# Refining a nanobody against a DUF433 protein

The starting design is a 119-residue nanobody set against a DUF433 domain-containing protein from Alphaproteobacteria, with all three CDR loops touching the target.

Target sequence: MLLLKRIVATPGVLGGKPRVDGTRVGVSHILAALAAGDTADEIVEALPWLSHDDIKAALLYGAYSAERPPVQAAE

Starting design: QVQLQESGGGLVQSGGSLRLSCAASRNISSINWMGWYRQAPGNQRELVASIPSSGSTKYVDSVKGRFTISRDIAENTVYLQMNSLNPEDTAVYYCKGIELENGILSSYWGKGTQVTVSS

Backbone model:
Amino acid sequence: MLLLKRIVATPGVLGGKPRVDGTRVGVSHILAALAAGDTADEIVEALPWLSHDDIKAALLYGAYSAERPPVQAAE
Amino acid sequence: QVQLQESGGGLVQSGGSLRLSCAASRNISSINWMGWYRQAPGNQRELVASIPSSGSTKYVDSVKGRFTISRDIAENTVYLQMNSLNPEDTAVYYCKGIELENGILSSYWGKGTQVTVSS
Repeated sequence: MLLLKRIVATPGVLGGKPRVDGTRVGVSHILAALAAGDTADEIVEALPWLSHDDIKAALLYGAYSAERPPVQAAE
Repeated sequence: QVQLQESGGGLVQSGGSLRLSCAASRNISSINWMGWYRQAPGNQRELVASIPSSGSTKYVDSVKGRFTISRDIAENTVYLQMNSLNPEDTAVYYCKGIELENGILSSYWGKGTQVTVSS
């Protein structure tokens, strides 16, 4: 749960989509890069202000979102 | 969209050298990360060497001391100097770039260039 605190959503930033706190790097963009075969090491080397914990946080956010949608979305 | 084109591959004897080039279609100073991969038949593609925009190069252990990645911003080109080649270095070598633009990560691959090291 501590890793998920690294992920924020702010109206007006990336359309309110989840992102790594303190950056404009979206969770969906990290997950898409990983799915395309980019490694966590490559991403952190390319974006040195990100940490491996930020990548793990994005992965955890995706896992949480896939398992249980918000209550109002589950109608 | 960035296009990457590799060149410099070929057949070389064991102990020889080759220099691979990866020419980019636009200014490589805006590309956050560039790297060389290789894929031998029946194997997964593996990262060989990388150079982020900071310039802190990294290498896989099997090529340390033999291969050098570098870049020439004026020519929009990244190089892989390969010395002391051995038959286990035989593979298709691919160039890859990673760029961040407005929160979007994009990666780009070249077509690959064959390197064959004879015994």

Residues are numbered sequentially along each chain, not by an antibody scheme. CDR1 and CDR2 meet the target's helical residues Glu42, Glu45 and Ala46, and the binder's framework Tyr37 hydrogen-bonds to Glu42. CDR3 stretches from the target's acidic Asp38 and Glu42 to its hydrophobic Val25, Leu47 and Trp49.

All structures and binding changes here are computed, not measured. Each trial mutates the incumbent, the best binder design so far, which is replaced only when a variant outranks it.

## Trial 1

Problem: Asn32 packs against target Ala46 and hydrogen-bonds to its backbone, while Leu100 touches target Val25, Leu47 and Trp49. What do Asn32→Leu and Leu100→Ile do?

Solution: The variant is predicted to bind worse and has no reliable placement. Leucine cannot form a side-chain hydrogen bond, and isoleucine branches closer to the backbone, so either mutation could disturb the fit.

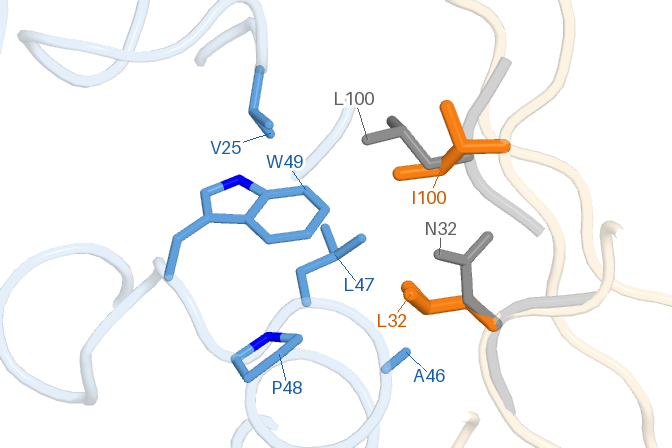
Leu100→Ile and Asn32→Leu (old side chains gray, new orange), overlaid on the earlier pose near target Val25, Ala46, Leu47 and Trp49 (blue). Each close-up shows one of several predicted models, with close polar atoms joined by dashes; only those that persist from model to model count as bonds in the text.

## Trial 2

Problem: Lys58 in CDR2 forms a salt bridge with target Glu45, and Leu100 rests on the hydrophobic patch. How do Lys58→Tyr and Leu100→Pro fare?

Solution: Predicted binding is weaker, and the new contacts are uncertain. Tyrosine gives up the positive charge, while proline may bend CDR3 away from the patch.

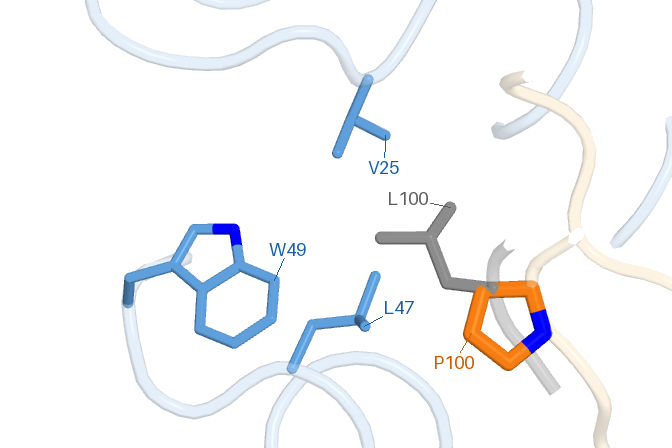
Leu100→Pro, overlaid on the earlier pose beside target Val25, Leu47 and Trp49.

## Trial 3

Problem: Trp33 in CDR1 covers target Glu42, Glu45 and Ala46, hydrogen-bonding to Glu45. Ser107 hydrogen-bonds to target Asp38. What follows from Trp33→Arg and Ser107→Thr?

Solution: The pair is computed to be unfavorable, with no clear binding mode. Arginine complements the acids but may be a poor substitute for a broad ring, or threonine's extra methyl may crowd its site.

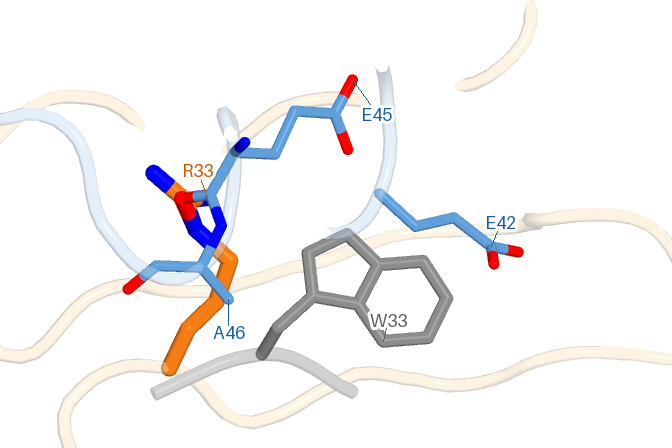
Trp33→Arg with target Glu42, Glu45 and Ala46.

## Trial 4

Problem: Asn32 contacts target Ala46, and Leu105 in CDR3 lies against target Ala33 and Leu47. What is the effect of Asn32→Trp and Leu105→Phe?

Solution: The combination is predicted to be damaging, and its orientation on the target is unresolved. Both side chains grow, possibly beyond the space available.

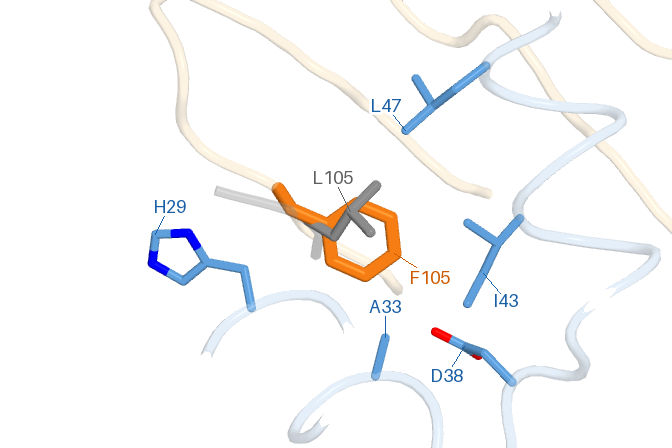
Leu105→Phe, overlaid on the earlier pose near target His29, Ala33 and Leu47.

## Trial 5

Problem: Trp33 lies over the target's acidic helix, and the backbone of Gly103 hydrogen-bonds to target His29. What happens with Trp33→Lys and Gly103→Ser?

Solution: This design is predicted to bind worse, and no dependable contacts emerge. Losing the ring at 33 is again a plausible cause, though serine could also restrict CDR3.

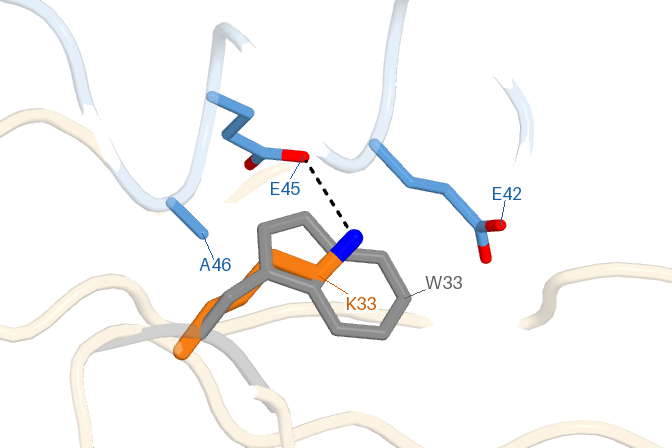
Trp33→Lys with target Glu42, Glu45 and Ala46.

## Trial 6

Problem: Leu100 touches target Val25, Leu47 and Trp49, while Gly103 offers only its backbone to target His29. How do Leu100→Tyr and Gly103→Asp compare?

Solution: Predicted binding is stronger, and the variant becomes the incumbent. Tyr100 keeps the hydrophobic contacts and adds a hydrogen bond to the backbone of target Arg24. Asp103 retains the His29 bond, touches target Leu14 and forms a salt bridge with Arg24. Together these gains seem to outweigh binder Ile104 losing contact with His29.

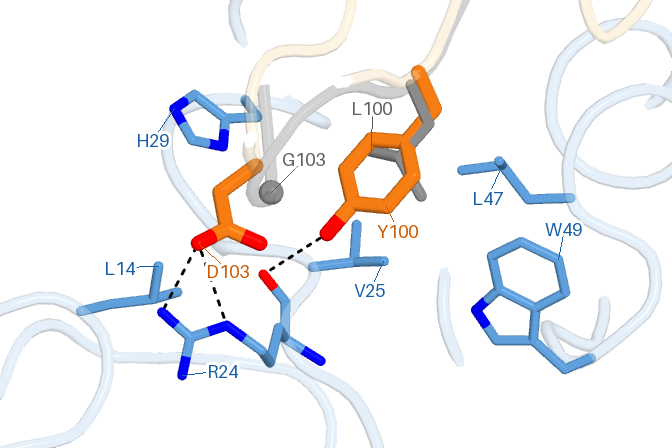
Leu100→Tyr and Gly103→Asp with target Leu14, Arg24, Val25, His29, Leu47 and Trp49.

## Trial 7

Problem: In CDR2, Ser50 hydrogen-bonds to target Glu45, which Pro52 now only grazes. What do Ser50→Leu and Pro52→Arg bring?

Solution: The variant is predicted to bind far worse and cannot be placed reliably. Leucine puts nonpolar bulk where a hydroxyl meets a carboxylate, and arginine may be too long despite its suitable charge.

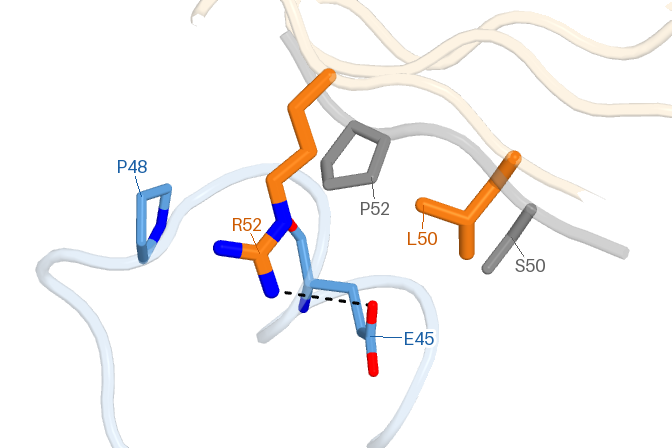
Pro52→Arg and Ser50→Leu with target Glu45 and Pro48.

## Trial 8

Problem: Pro52 skims target Glu45, while Tyr100 covers the hydrophobic patch and hydrogen-bonds to target Arg24. How do Pro52→Arg and Tyr100→Asp fare?

Solution: They are computed to be strongly unfavorable, leaving the interface undefined. A short, charged aspartate probably suits the hydrophobic patch poorly, but Arg52 could share the blame.

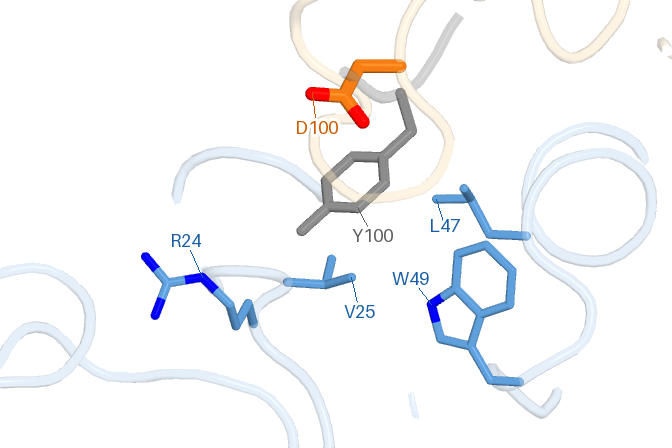
Tyr100→Asp with target Arg24, Val25, Leu47 and Trp49.

## Trial 9

Problem: In CDR3, Lys96 forms salt bridges with target Asp38 and Glu42, and Ile98 presses against target Glu42 and Ala46. What follows from Lys96→Ser and Ile98→Leu?

Solution: Predicted binding is much weaker, with no trustworthy geometry. Short, neutral serine cannot keep the salt bridges, a likely cost, although leucine's different shape may also matter.

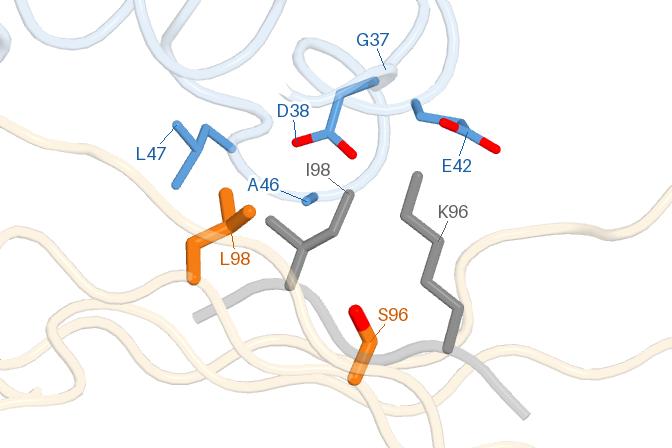
Ile98→Leu and Lys96→Ser with target Asp38, Glu42 and Ala46.

## Trial 10

Problem: Asn32 rests against target Ala46, and Tyr100 links the hydrophobic patch with the backbone of target Arg24. What do Asn32→Trp and Tyr100→Phe do?

Solution: The variant is predicted to bind worse. Trp32 finds no lasting contact. Phe100 touches target Val25, His29 and Leu47 but loses Trp49 and the Arg24 hydrogen bond. Losses at either position could explain the decline.

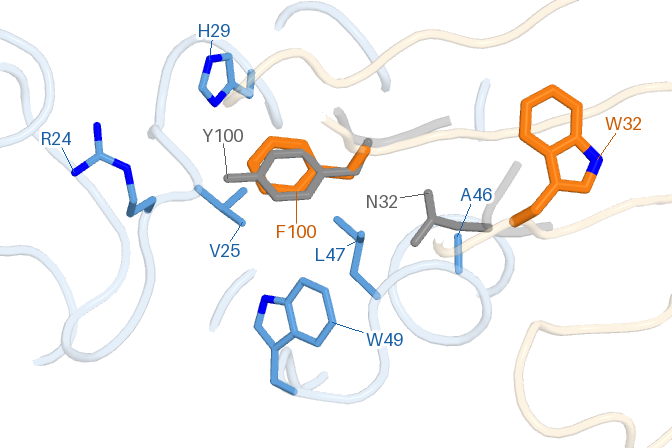
Tyr100→Phe and Asn32→Trp with target Arg24, Val25, His29, Ala46, Leu47 and Trp49.

## Trial 11

Problem: Lys96 pairs with target Asp38 and Glu42, and Ile98 touches target Glu42 and Ala46. What happens with Lys96→Tyr and Ile98→Phe?

Solution: The pair is predicted to be severely damaging, and the bound arrangement is unclear. The target's acids lose a positive partner, and two rings may overfill the site.

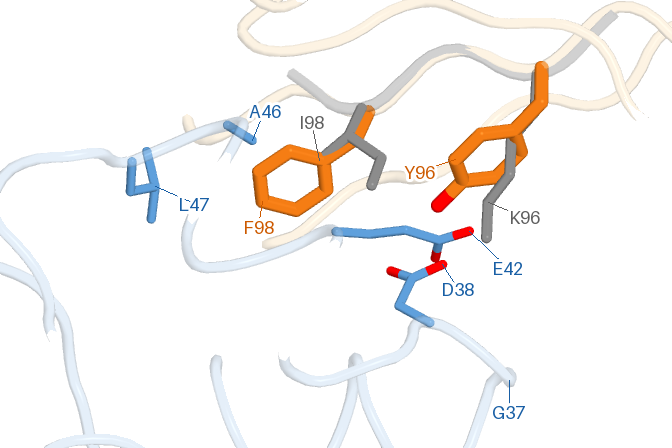
Ile98→Phe and Lys96→Tyr, overlaid on the earlier pose near target Asp38, Glu42 and Ala46.

## Trial 12

Problem: Ser50 hydrogen-bonds to target Glu45, and Leu105 meets target Ala33 and Leu47. What is the effect of Ser50→Glu and Leu105→Phe?

Solution: The design is predicted to bind much worse, without a convincing placement. Glu50 may repel target Glu45, and Phe105, also present in trial 4, may be too bulky.

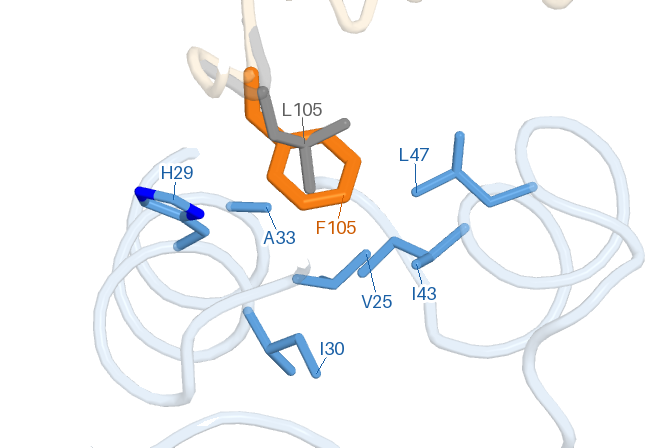
Leu105→Phe with target His29, Ala33, Ile43 and Leu47.

## Trial 13

Problem: Thr57 in CDR2 has no persistent target contact, whereas Tyr100 engages target Arg24, Val25, Leu47 and Trp49. How do Thr57→Leu and Tyr100→Trp fare?

Solution: Predicted binding is much stronger, making this the incumbent. Trp100 spreads across target Arg24, Val25, His29, Leu47 and Trp49, although the hydrogen bond to Arg24 goes, as does binder Asp103's packing against that residue. Leu57 makes no consistent contact, so the larger ring is the likelier explanation, but neither mutation is tested alone.

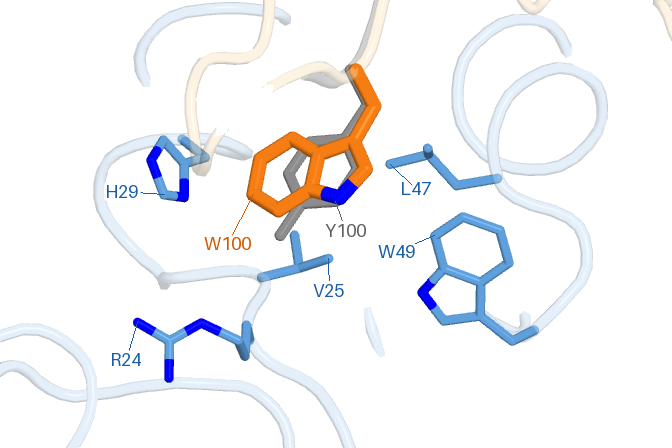
Tyr100→Trp with target Arg24, Val25, His29, Leu47 and Trp49.

## Trial 14

Problem: Pro52 brushes target Glu45, while Lys58 lies against it and forms a salt bridge. What do Pro52→His and Lys58→Glu bring?

Solution: The combination is computed to be unfavorable. His52 hydrogen-bonds to the backbone of target Ala46 and touches Ala46 and Pro48, but Glu58 has no stable partner. Reversing the charge near Glu45 probably costs more than histidine adds.

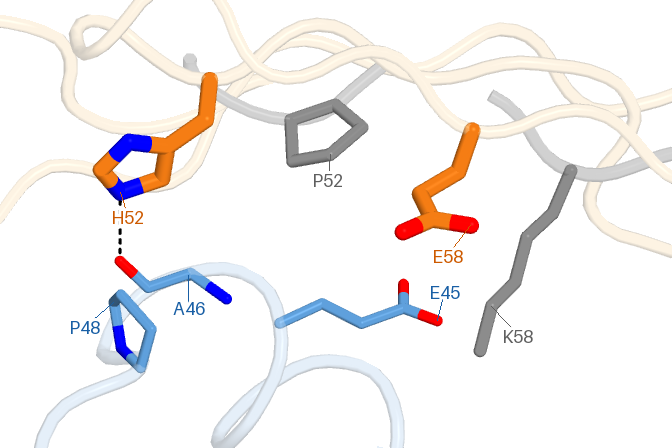
Pro52→His and Lys58→Glu with target Glu45, Ala46 and Pro48.

## Trial 15

Problem: Ile98 touches target Glu42 and Ala46, and Leu105 now meets target His29, Ala33 and Leu47. What follows from Ile98→Leu and Leu105→Asp?

Solution: The variant is predicted to bind far worse, and its contacts cannot be assigned. Burying aspartate against a largely nonpolar surface is probably costly, though Leu98, shared with trial 9, may contribute.

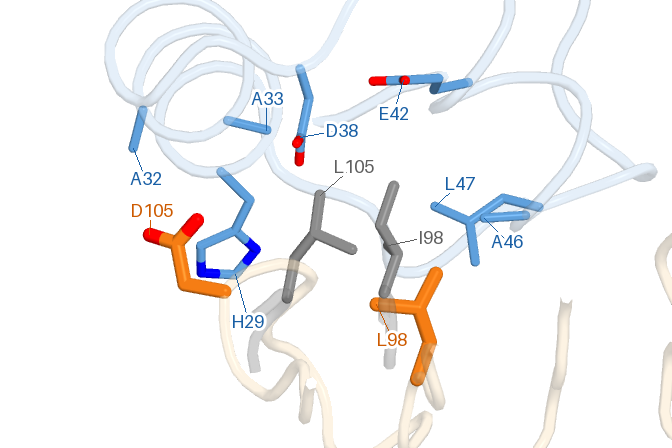
Leu105→Asp and Ile98→Leu with target His29, Ala33, Glu42, Ala46 and Leu47.

## Trial 16

Problem: Trp33 covers target Glu42, Glu45 and Ala46 and hydrogen-bonds to Glu45, which Pro52 scarcely reaches. What do Trp33→Tyr and Pro52→Thr do?

Solution: The pair is predicted to be advantageous and is kept. Tyr33 stays against target Glu45 and Ala46 but loses Glu42 and the hydrogen bond, while Thr52 settles against Glu45. The two may fit the helix better together, but the contacts alone do not explain the gain.

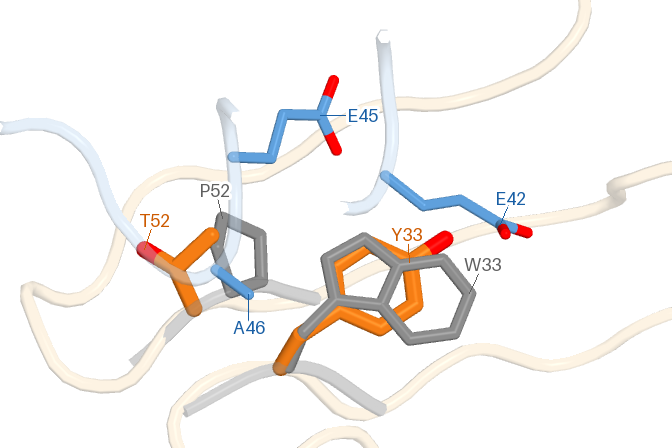
Trp33→Tyr and Pro52→Thr with target Glu42, Glu45 and Ala46.

## What this target wants

The best design carries Trp33→Tyr, Pro52→Thr, Thr57→Leu, Leu100→Trp and Gly103→Asp, and is predicted to bind far better than the start, with a confidently modelled interface.

Final design: QVQLQESGGGLVQSGGSLRLSCAASRNISSINYMGWYRQAPGNQRELVASITSSGSLKYVDSVKGRFTISRDIAENTVYLQMNSLNPEDTAVYYCKGIEWENDILSSYWGKGTQVTVSS

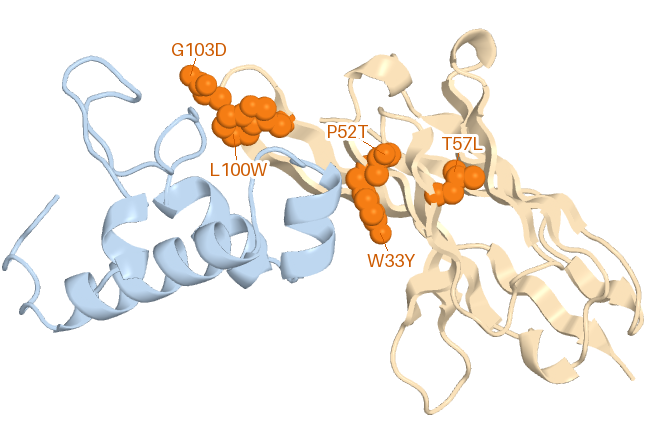
The final complex, with the target pale blue, the binder pale orange and side chains that differ from the start as orange spheres.

The predictions favor a large aromatic at binder position 100, with tryptophan covering the patch around target Val25, Leu47 and Trp49. Nearby, they favor an acid at 103 facing target Arg24, and retaining the aliphatic Ile98 and Leu105.

On the target's acidic surface, they favor binder Lys96 opposite Asp38 and Glu42 and binder Lys58 opposite Glu45, supported by hydrogen bonds from the binder's Tyr37 and Ser107. An aromatic at 33, a small side chain such as threonine at 52 and asparagine at 32 complete the binder's cover of the helix.

Because the mutations come in pairs, these individual preferences are inferences. The predictions argue against removing either lysine, placing acids near target Glu45 or at binder positions 100 and 105, swapping the ring at 33 for a flexible cation, and adding bulky rings at 32, 98 or 105.